Q: The target is a DUF2642 domain-containing protein from an Armatimonadota bacterium.

Target sequence: MLQGTDLIGRRVMVWSRSGSTEHRDEGVLRALAPQWVIIENDKGELMMFPTVAVRLVKVFPASEGEGR

Starting minibinder: SNHNNAKMSAAAAKKLIQMLNDFASTEDIAEAIKLLRKIIKILEKFLKELEKSGEKSKKGKRMASNLKEMIKMLKQQLKELEEEQKEEEKAAQ

Predicted complex (target, then binder):
């Protein structure tokens, strides 16, 4: 019954470019807008990505039985 | 405690995220400008702290670089909003 359609709070993987290198960062999606993607990693650090640097955001399946 | 750390506290991070989401949803240009100024100030403080303790590592340097680009984009957006506000005030004369 609880809706799981809100991407905020979902676990994601972000592929981003820094210079000539591509990086992968995993965390919980905290903010999403046309100009930024912001995640919180397992260390509690906010990682902020300008959208122009992001190639791909993969959204992992929602956890069973937990909306948030 | 994070008094001497580059890491943003959990409370500060939560407040920042709320302000970003509020900014994204506001339709009032004056409120958007107020929020954006506060957001930029917080991000600049965080960037300073990150550069002091995290810049030496590759991850810390990458986070600082991304944050610099985000602040640059937000400052440009602030300038555009301030100009739009002035144009609206002139049109209302």
């Amino acid at each position: 019954m609880l809706q799981g359609t809100d991407l905020i709070g979902r676990r994601v993987m972000v592929w981003s470019r820094s210079g000539s290198t591509e990086h992968r960062d995993e965390g919980v999606l905290r903010a999403l807008a046309p100009q930024w993607v912001i995640i919180e990693n397992d260390k509690g650090e906010l990682m902020m990505f300008p959208t122009v640097a992001v190639r791909l955001v993969k959204v992992f399946p929602a956890s069973e039985g937990e909306g948030r | 405690s994070n008094h001497n750390n580059a890491k943003m506290s959990a409370a500060a991070a939560k407040k920042l995220i709320q302000m970003l989401n509020d900014f994204a949803s506001t339709e009032d240009i004056a409120e958007a400008i107020k929020l954006l100024r506060k957001i930029i100030k917080i991000l600049e403080k965080f960037l300073k702290e990150l550069e002091k303790s995290g810049e030496k590592s590759k991850k810390g340097k990458r986070m600082a670089s991304n944050l610099k680009e985000m602040i640059k984009m937000l400052k440009q957006q602030l300038k555009e909003l301030e100009e739009e506000q002035k144009e609206e005030e002139k049109a209302a004369q």

A: Every structure here is computed, as is every verdict on whether binding rises, falls or holds; none is measured.

Q: Is F46Y/R62K a neutral change as far as binding goes?

A: No, it's predicted to be detrimental. On binder helix 2, Tyr46 touches the target's Met48, as Phe46 does. On helix 3, Lys62 keeps arginine's salt bridge to target Asp25 and contact with His23, but loses Ser18. Either swap could be responsible, and the starting design remains the incumbent.

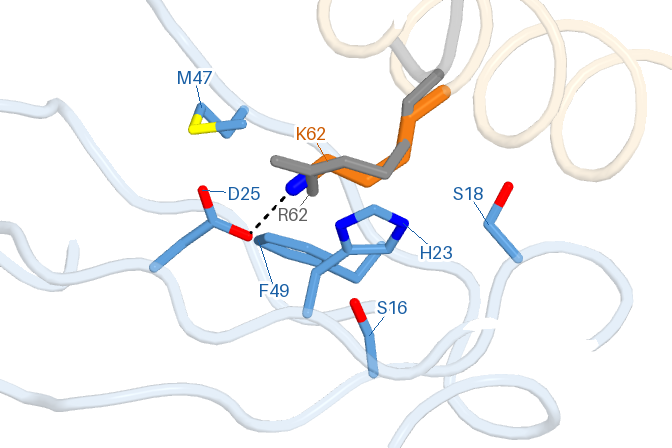
R62K near target Ser18, His23 and Asp25, with the old side chain gray, the new one orange and target residues blue. Only one of the repeated predictions is pictured each time, with dashes for its possible hydrogen bonds; the text counts only contacts that most of the models share.

Q: Does I17N reduce binding?

A: Yes, a reduction is predicted. Ile17, on binder helix 1, rests against target Arg30 and Leu46, a greasy contact that probably suits polar asparagine poorly. The mutant cannot be placed reliably on the target.

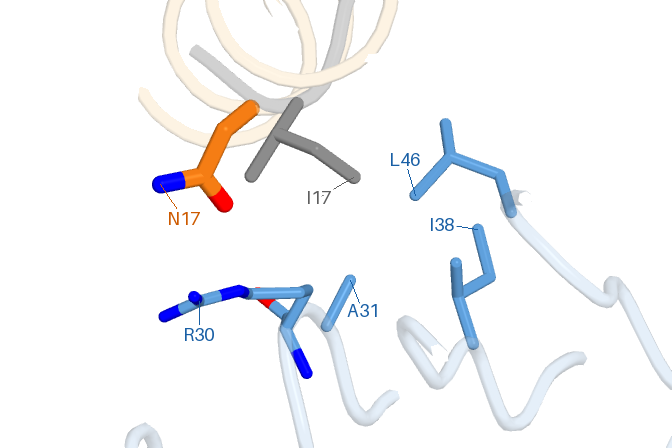
I17N, overlaid on the incumbent's pose, near target Arg30 and Leu46.

Q: Is S65D expected to enhance or reduce affinity?

A: Neither. At this helix 3 position, neither serine nor aspartate makes lasting contact with the target. The incumbent stays.

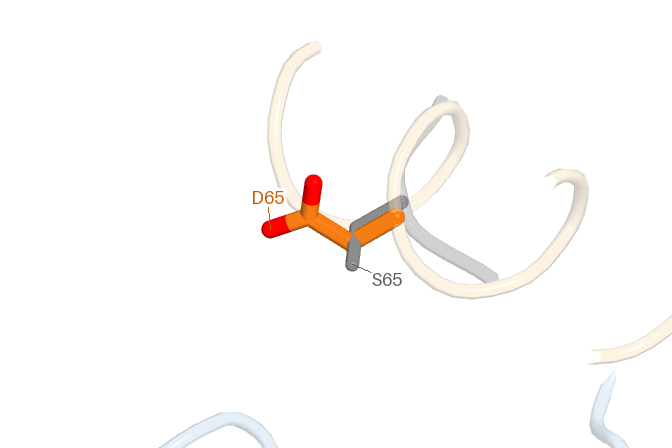
S65D, with no target residue close enough to draw.

Q: Is L16Y/K59Y neutral for binding?

A: Yes, about neutral in the prediction. Binder Tyr16 keeps leucine's contact with target Met48 and adds Ile38. Tyr59 still touches target Met47, but sheds both lysine's salt bridge to Glu45 and its like-charge encounter with Lys43. Gains and losses may cancel, and neither swap is kept.

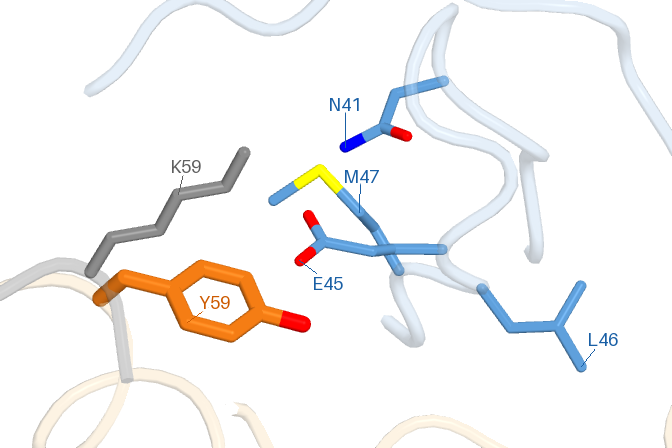
K59Y near target Glu45 and Met47.

Q: Does M70L reduce binding?

A: No, it's predicted to increase it. On helix 3, Met70 touches target Trp36 and Met48; Leu70 keeps Trp36 and trades Met48 for Pro50, while binder Leu74 picks up target Gln35. The compact, less flexible leucine may fit better between the two rings. This mutant becomes the incumbent.

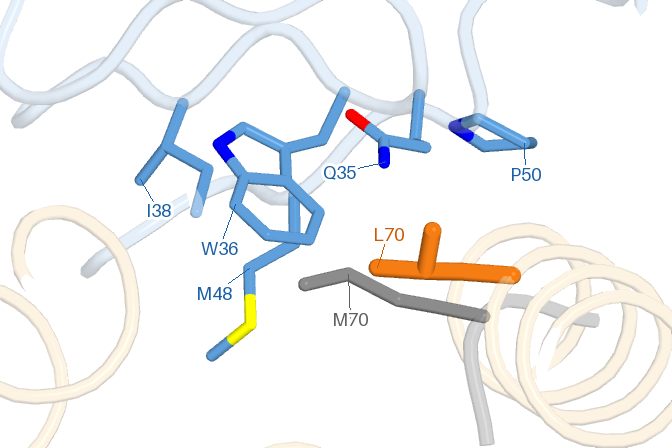
M70L among target Trp36, Met48 and Pro50.

Q: Is L43G expected to be affinity-enhancing or affinity-reducing?

A: Strongly reducing. Binder Leu43 leans on target Met48, and glycine has no side chain to offer. It may also loosen helix 2.

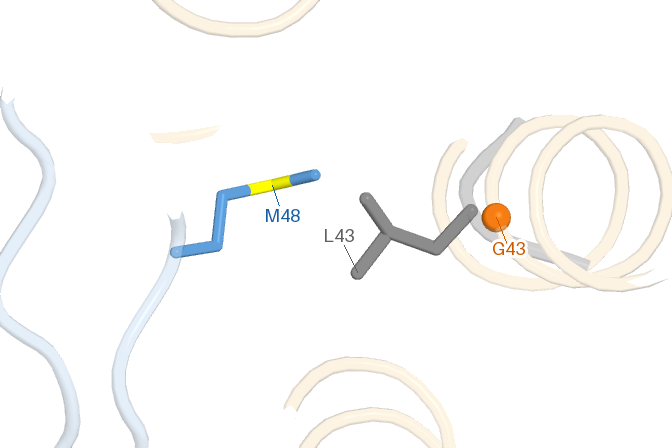
L43G beside target Met48.

Q: Is L20W/R62N a neutral change?

A: No, it's predicted to be very detrimental, and no dependable binding arrangement emerges. Tryptophan might crowd the spot where Leu20, on helix 1, meets target Trp36. Uncharged asparagine cannot replace Arg62's salt bridge to target Asp25. Their effects can't be separated.

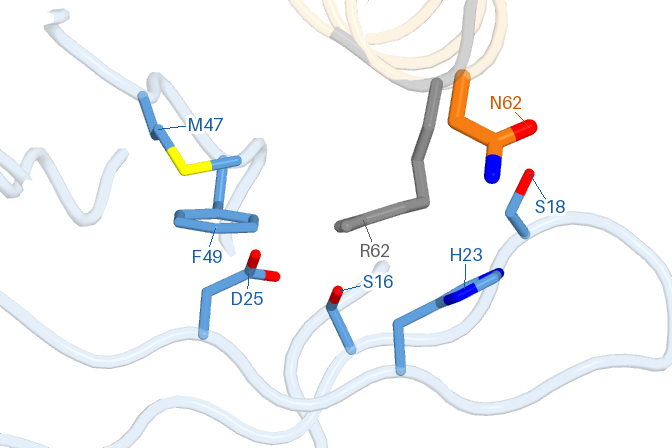
R62N, overlaid on the incumbent's pose, near target Ser18, His23 and Asp25.

Q: Does L20H reduce binding?

A: Yes, sharply, according to the prediction. His20 still touches target Trp36, but binder Phe23 loses its contact with that residue. A rigid, polar ring probably fits this hydrophobic patch less well than leucine.

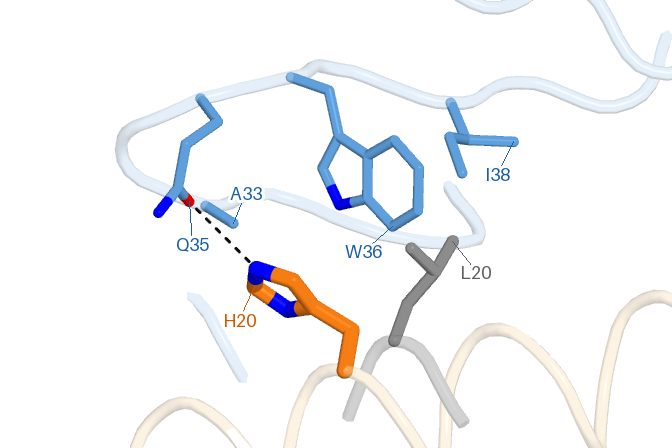
L20H near target Trp36 and Ile38.

Q: Which way is N66A expected to move affinity?

A: Far down. Asn66, on helix 3, sits against target Pro50, whereas alanine only grazes Pro50 and Met48. The asparagine also hydrogen-bonds to the Met48 backbone in the F46Y/R62K and L16Y/K59Y models, so its amide may matter as well as its size.

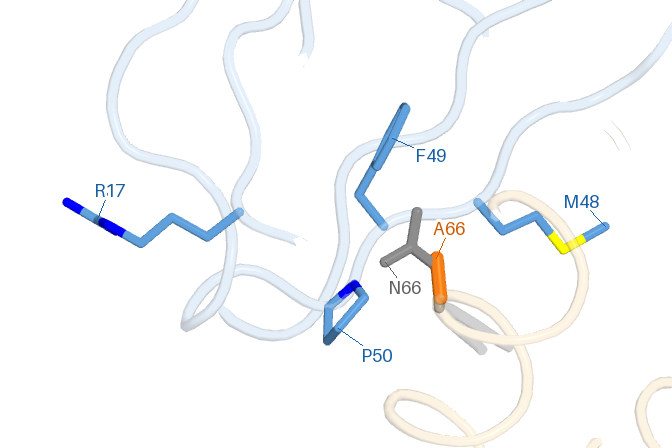
N66A near target Met48 and Pro50.

Q: Is F23I neutral for binding?

A: No, it's predicted to be detrimental. Ile23, on helix 1, still meets target Trp36, but binder Leu74 loses its contact with target Gln35, and binder Gln77 its hydrogen bond to it. The broad aromatic ring may support this edge of the interface better.

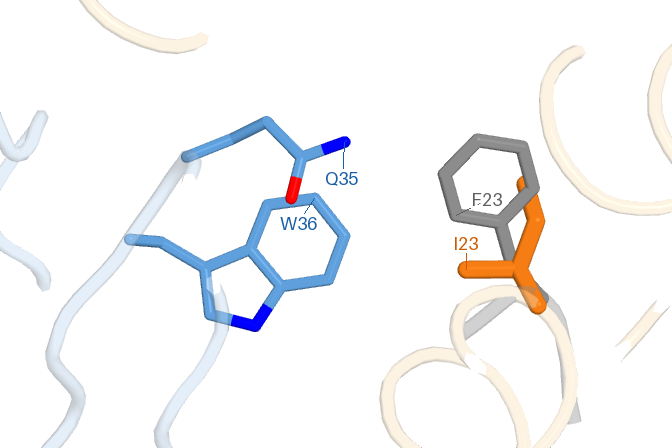
F23I beside target Gln35 and Trp36.

Q: Does R62K/L70I reduce binding?

A: Yes, a large reduction is predicted, and the binder's placement becomes uncertain. Lysine may cover target Ser18 and His23 less well than arginine, while isoleucine, branched next to the backbone, may sit awkwardly against Trp36 and Pro50. Neither can be singled out.

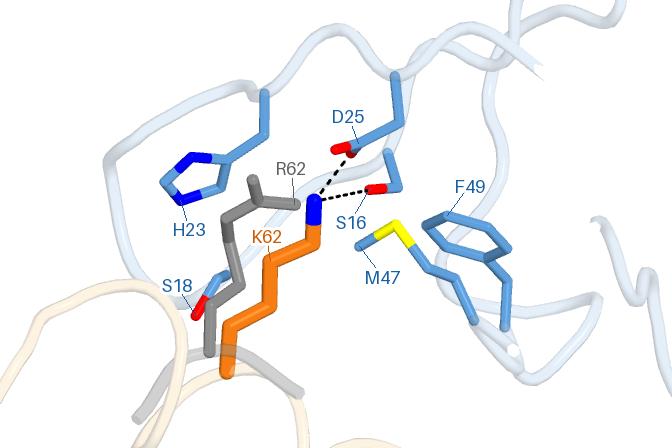
R62K near target Ser18, His23 and Asp25.

Q: Is E69A expected to enhance or reduce affinity?

A: Neither. Glu69, on helix 3, touches target Pro50, which alanine only brushes, so that contact seems to contribute little. The incumbent keeps glutamate.

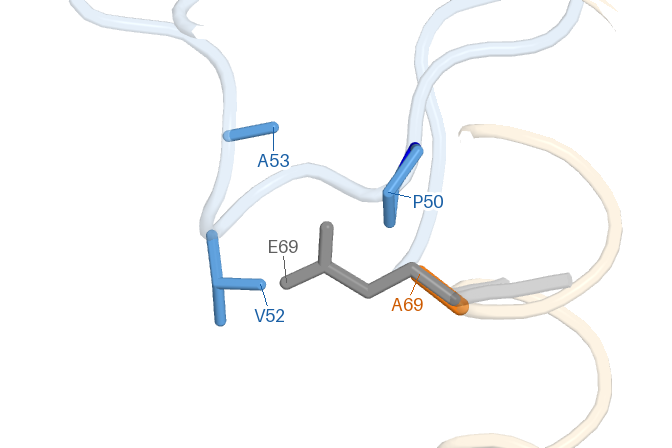
E69A near target Pro50 and Val52.

Q: Is L43P/L70I a neutral change?

A: No, it's predicted to be severely detrimental. The binder shifts: Pro43 meets target Trp36 instead of Met48, and Ile70 adds Met48 to Trp36 and Pro50. On helix 1, Ala13, Leu16 and Phe23 lose their former partners. Proline may distort helix 2, though isoleucine could share the blame.

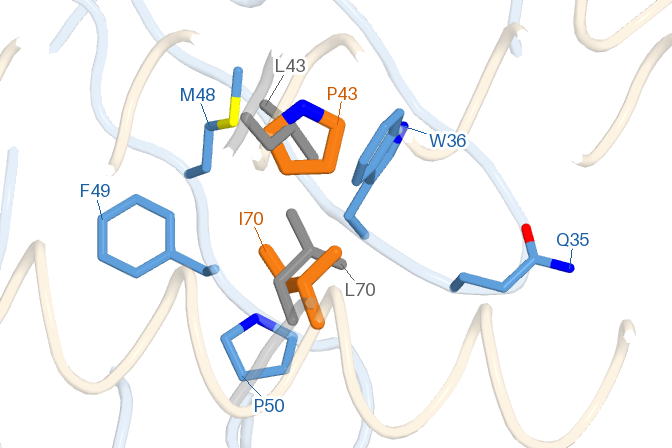
L43P and L70I around target Trp36, Met48 and Pro50.

Q: Does L43V/M73A reduce binding?

A: Yes, in the prediction it does. Both swaps shorten a hydrophobic side chain. Binder Val43 no longer holds target Met48, and Ala73 gives up methionine's contacts with target Pro50 and Val52. Either loss could explain the drop.

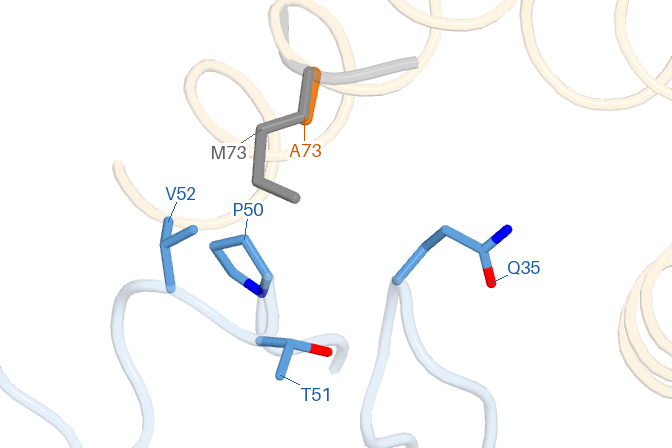
M73A near target Pro50 and Val52.

Q: Is L74F expected to be affinity-enhancing or affinity-reducing?

A: Reducing. Leu74, on helix 3, touches target Gln35 and Trp36, while phenylalanine keeps only Trp36. The larger, flat side chain may not fit against both.

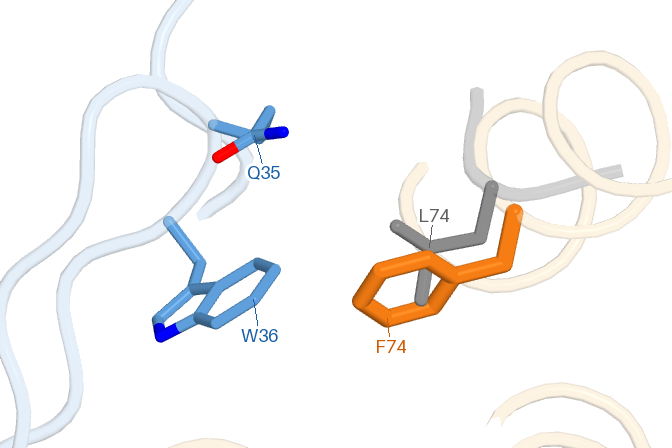
L74F beside target Gln35 and Trp36.

Q: Is L70N neutral for binding?

A: No, it's predicted to be highly detrimental, leaving no trustworthy model of the complex. Asparagine is close to leucine in size, so the likely problem is a polar amide against the target's Trp36 and Pro50.

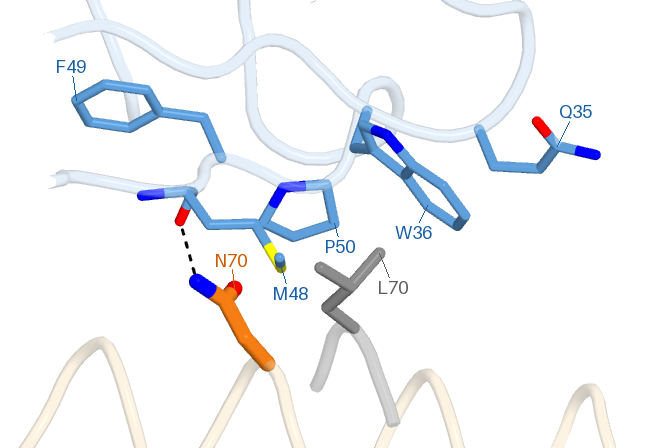
L70N near target Trp36 and Pro50.

Q: Does I17V/L67W reduce binding?

A: Yes, it's predicted to reduce it greatly. The shorter Val17 keeps target Arg30 but loses Leu46. On helix 3, Trp67 presses on target Met48, which leucine only skims, while binder Phe46 loses that contact. Lost reach, crowding or both could be the cause.

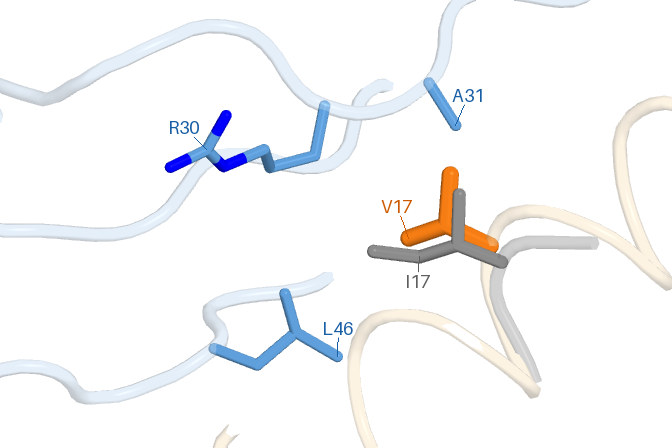
I17V near target Arg30 and Leu46.

Q: Is L20M expected to enhance or reduce affinity?

A: Enhance it. Binder Met20 keeps target Trp36 and extends to Ile38, which binder Ile17 now touches too. A long, flexible, nonpolar side chain seems to fill this patch better than leucine or histidine. L20M joins M70L in the incumbent.

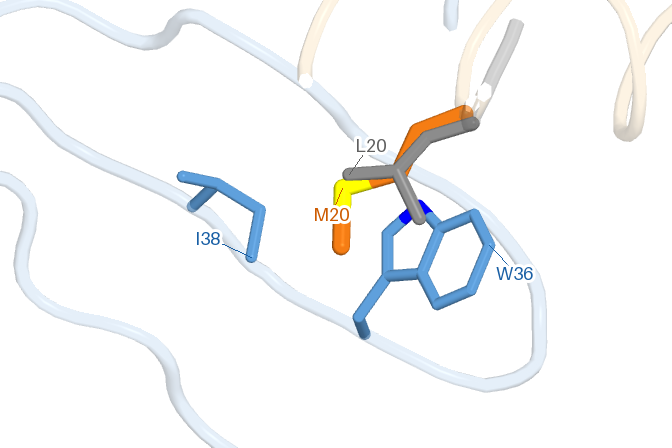
L20M beside target Trp36 and Ile38.

Q: Is A6L/E49R a neutral change?

A: No, it's predicted to be beneficial, and both swaps are kept. In the binder's N-terminal loop, Leu6 makes a contact with target Glu45 that alanine lacks, while binder Lys7 loses its own. Position 49, on helix 2, stays off the target with either charge. The new contact may help, but the charge reversal could also act indirectly.

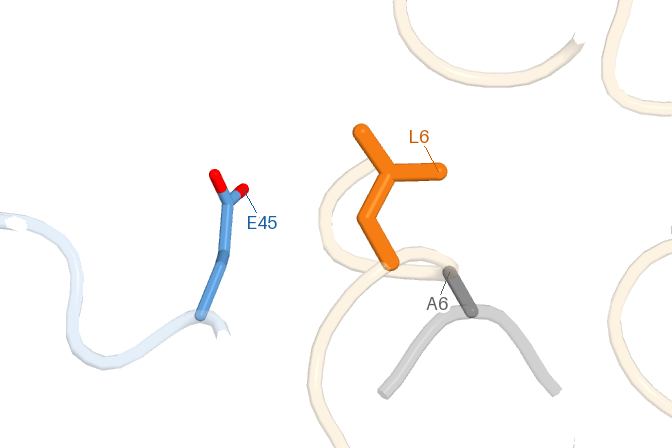
A6L beside target Glu45.

Q: Which design is best overall?

A: The one carrying A6L/L20M/E49R/M70L, which is predicted to bind far better than the start.

Final sequence: SNHNNLKMSAAAAKKLIQMMNDFASTEDIAEAIKLLRKIIKILEKFLKRLEKSGEKSKKGKRMASNLKELIKMLKQQLKELEEEQKEEEKAAQ

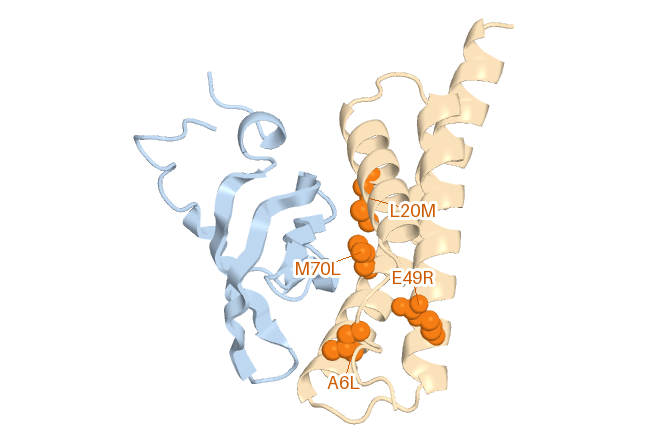
The final complex, with the target pale blue, the binder pale orange and side chains that differ from the start as orange spheres.

Q: What does this target want from a binder?

A: The predictions favor well-fitted hydrophobic cover for the target's Trp36, Ile38, Leu46, Met48 and Pro50. On the binder, that means isoleucine at 17, flexible methionine at 20, an aromatic phenylalanine at 23, and leucines at 43, 70 and 74. Asn66 beside target Pro50 is the polar residue to keep.

Arg62, paired with target Asp25, also looks worth keeping, and Leu6 with Arg49 is favored, though these were changed only in pairs. Binder positions 65 and 69 tolerate the swaps tried.

The predictions argue against polar replacements at 17, 20 or 70, stripping back the side chain at 43 or 66, and a bulky ring at 74. On less direct evidence, avoid proline at 43, isoleucine at 70 and tryptophan at 20 or 67.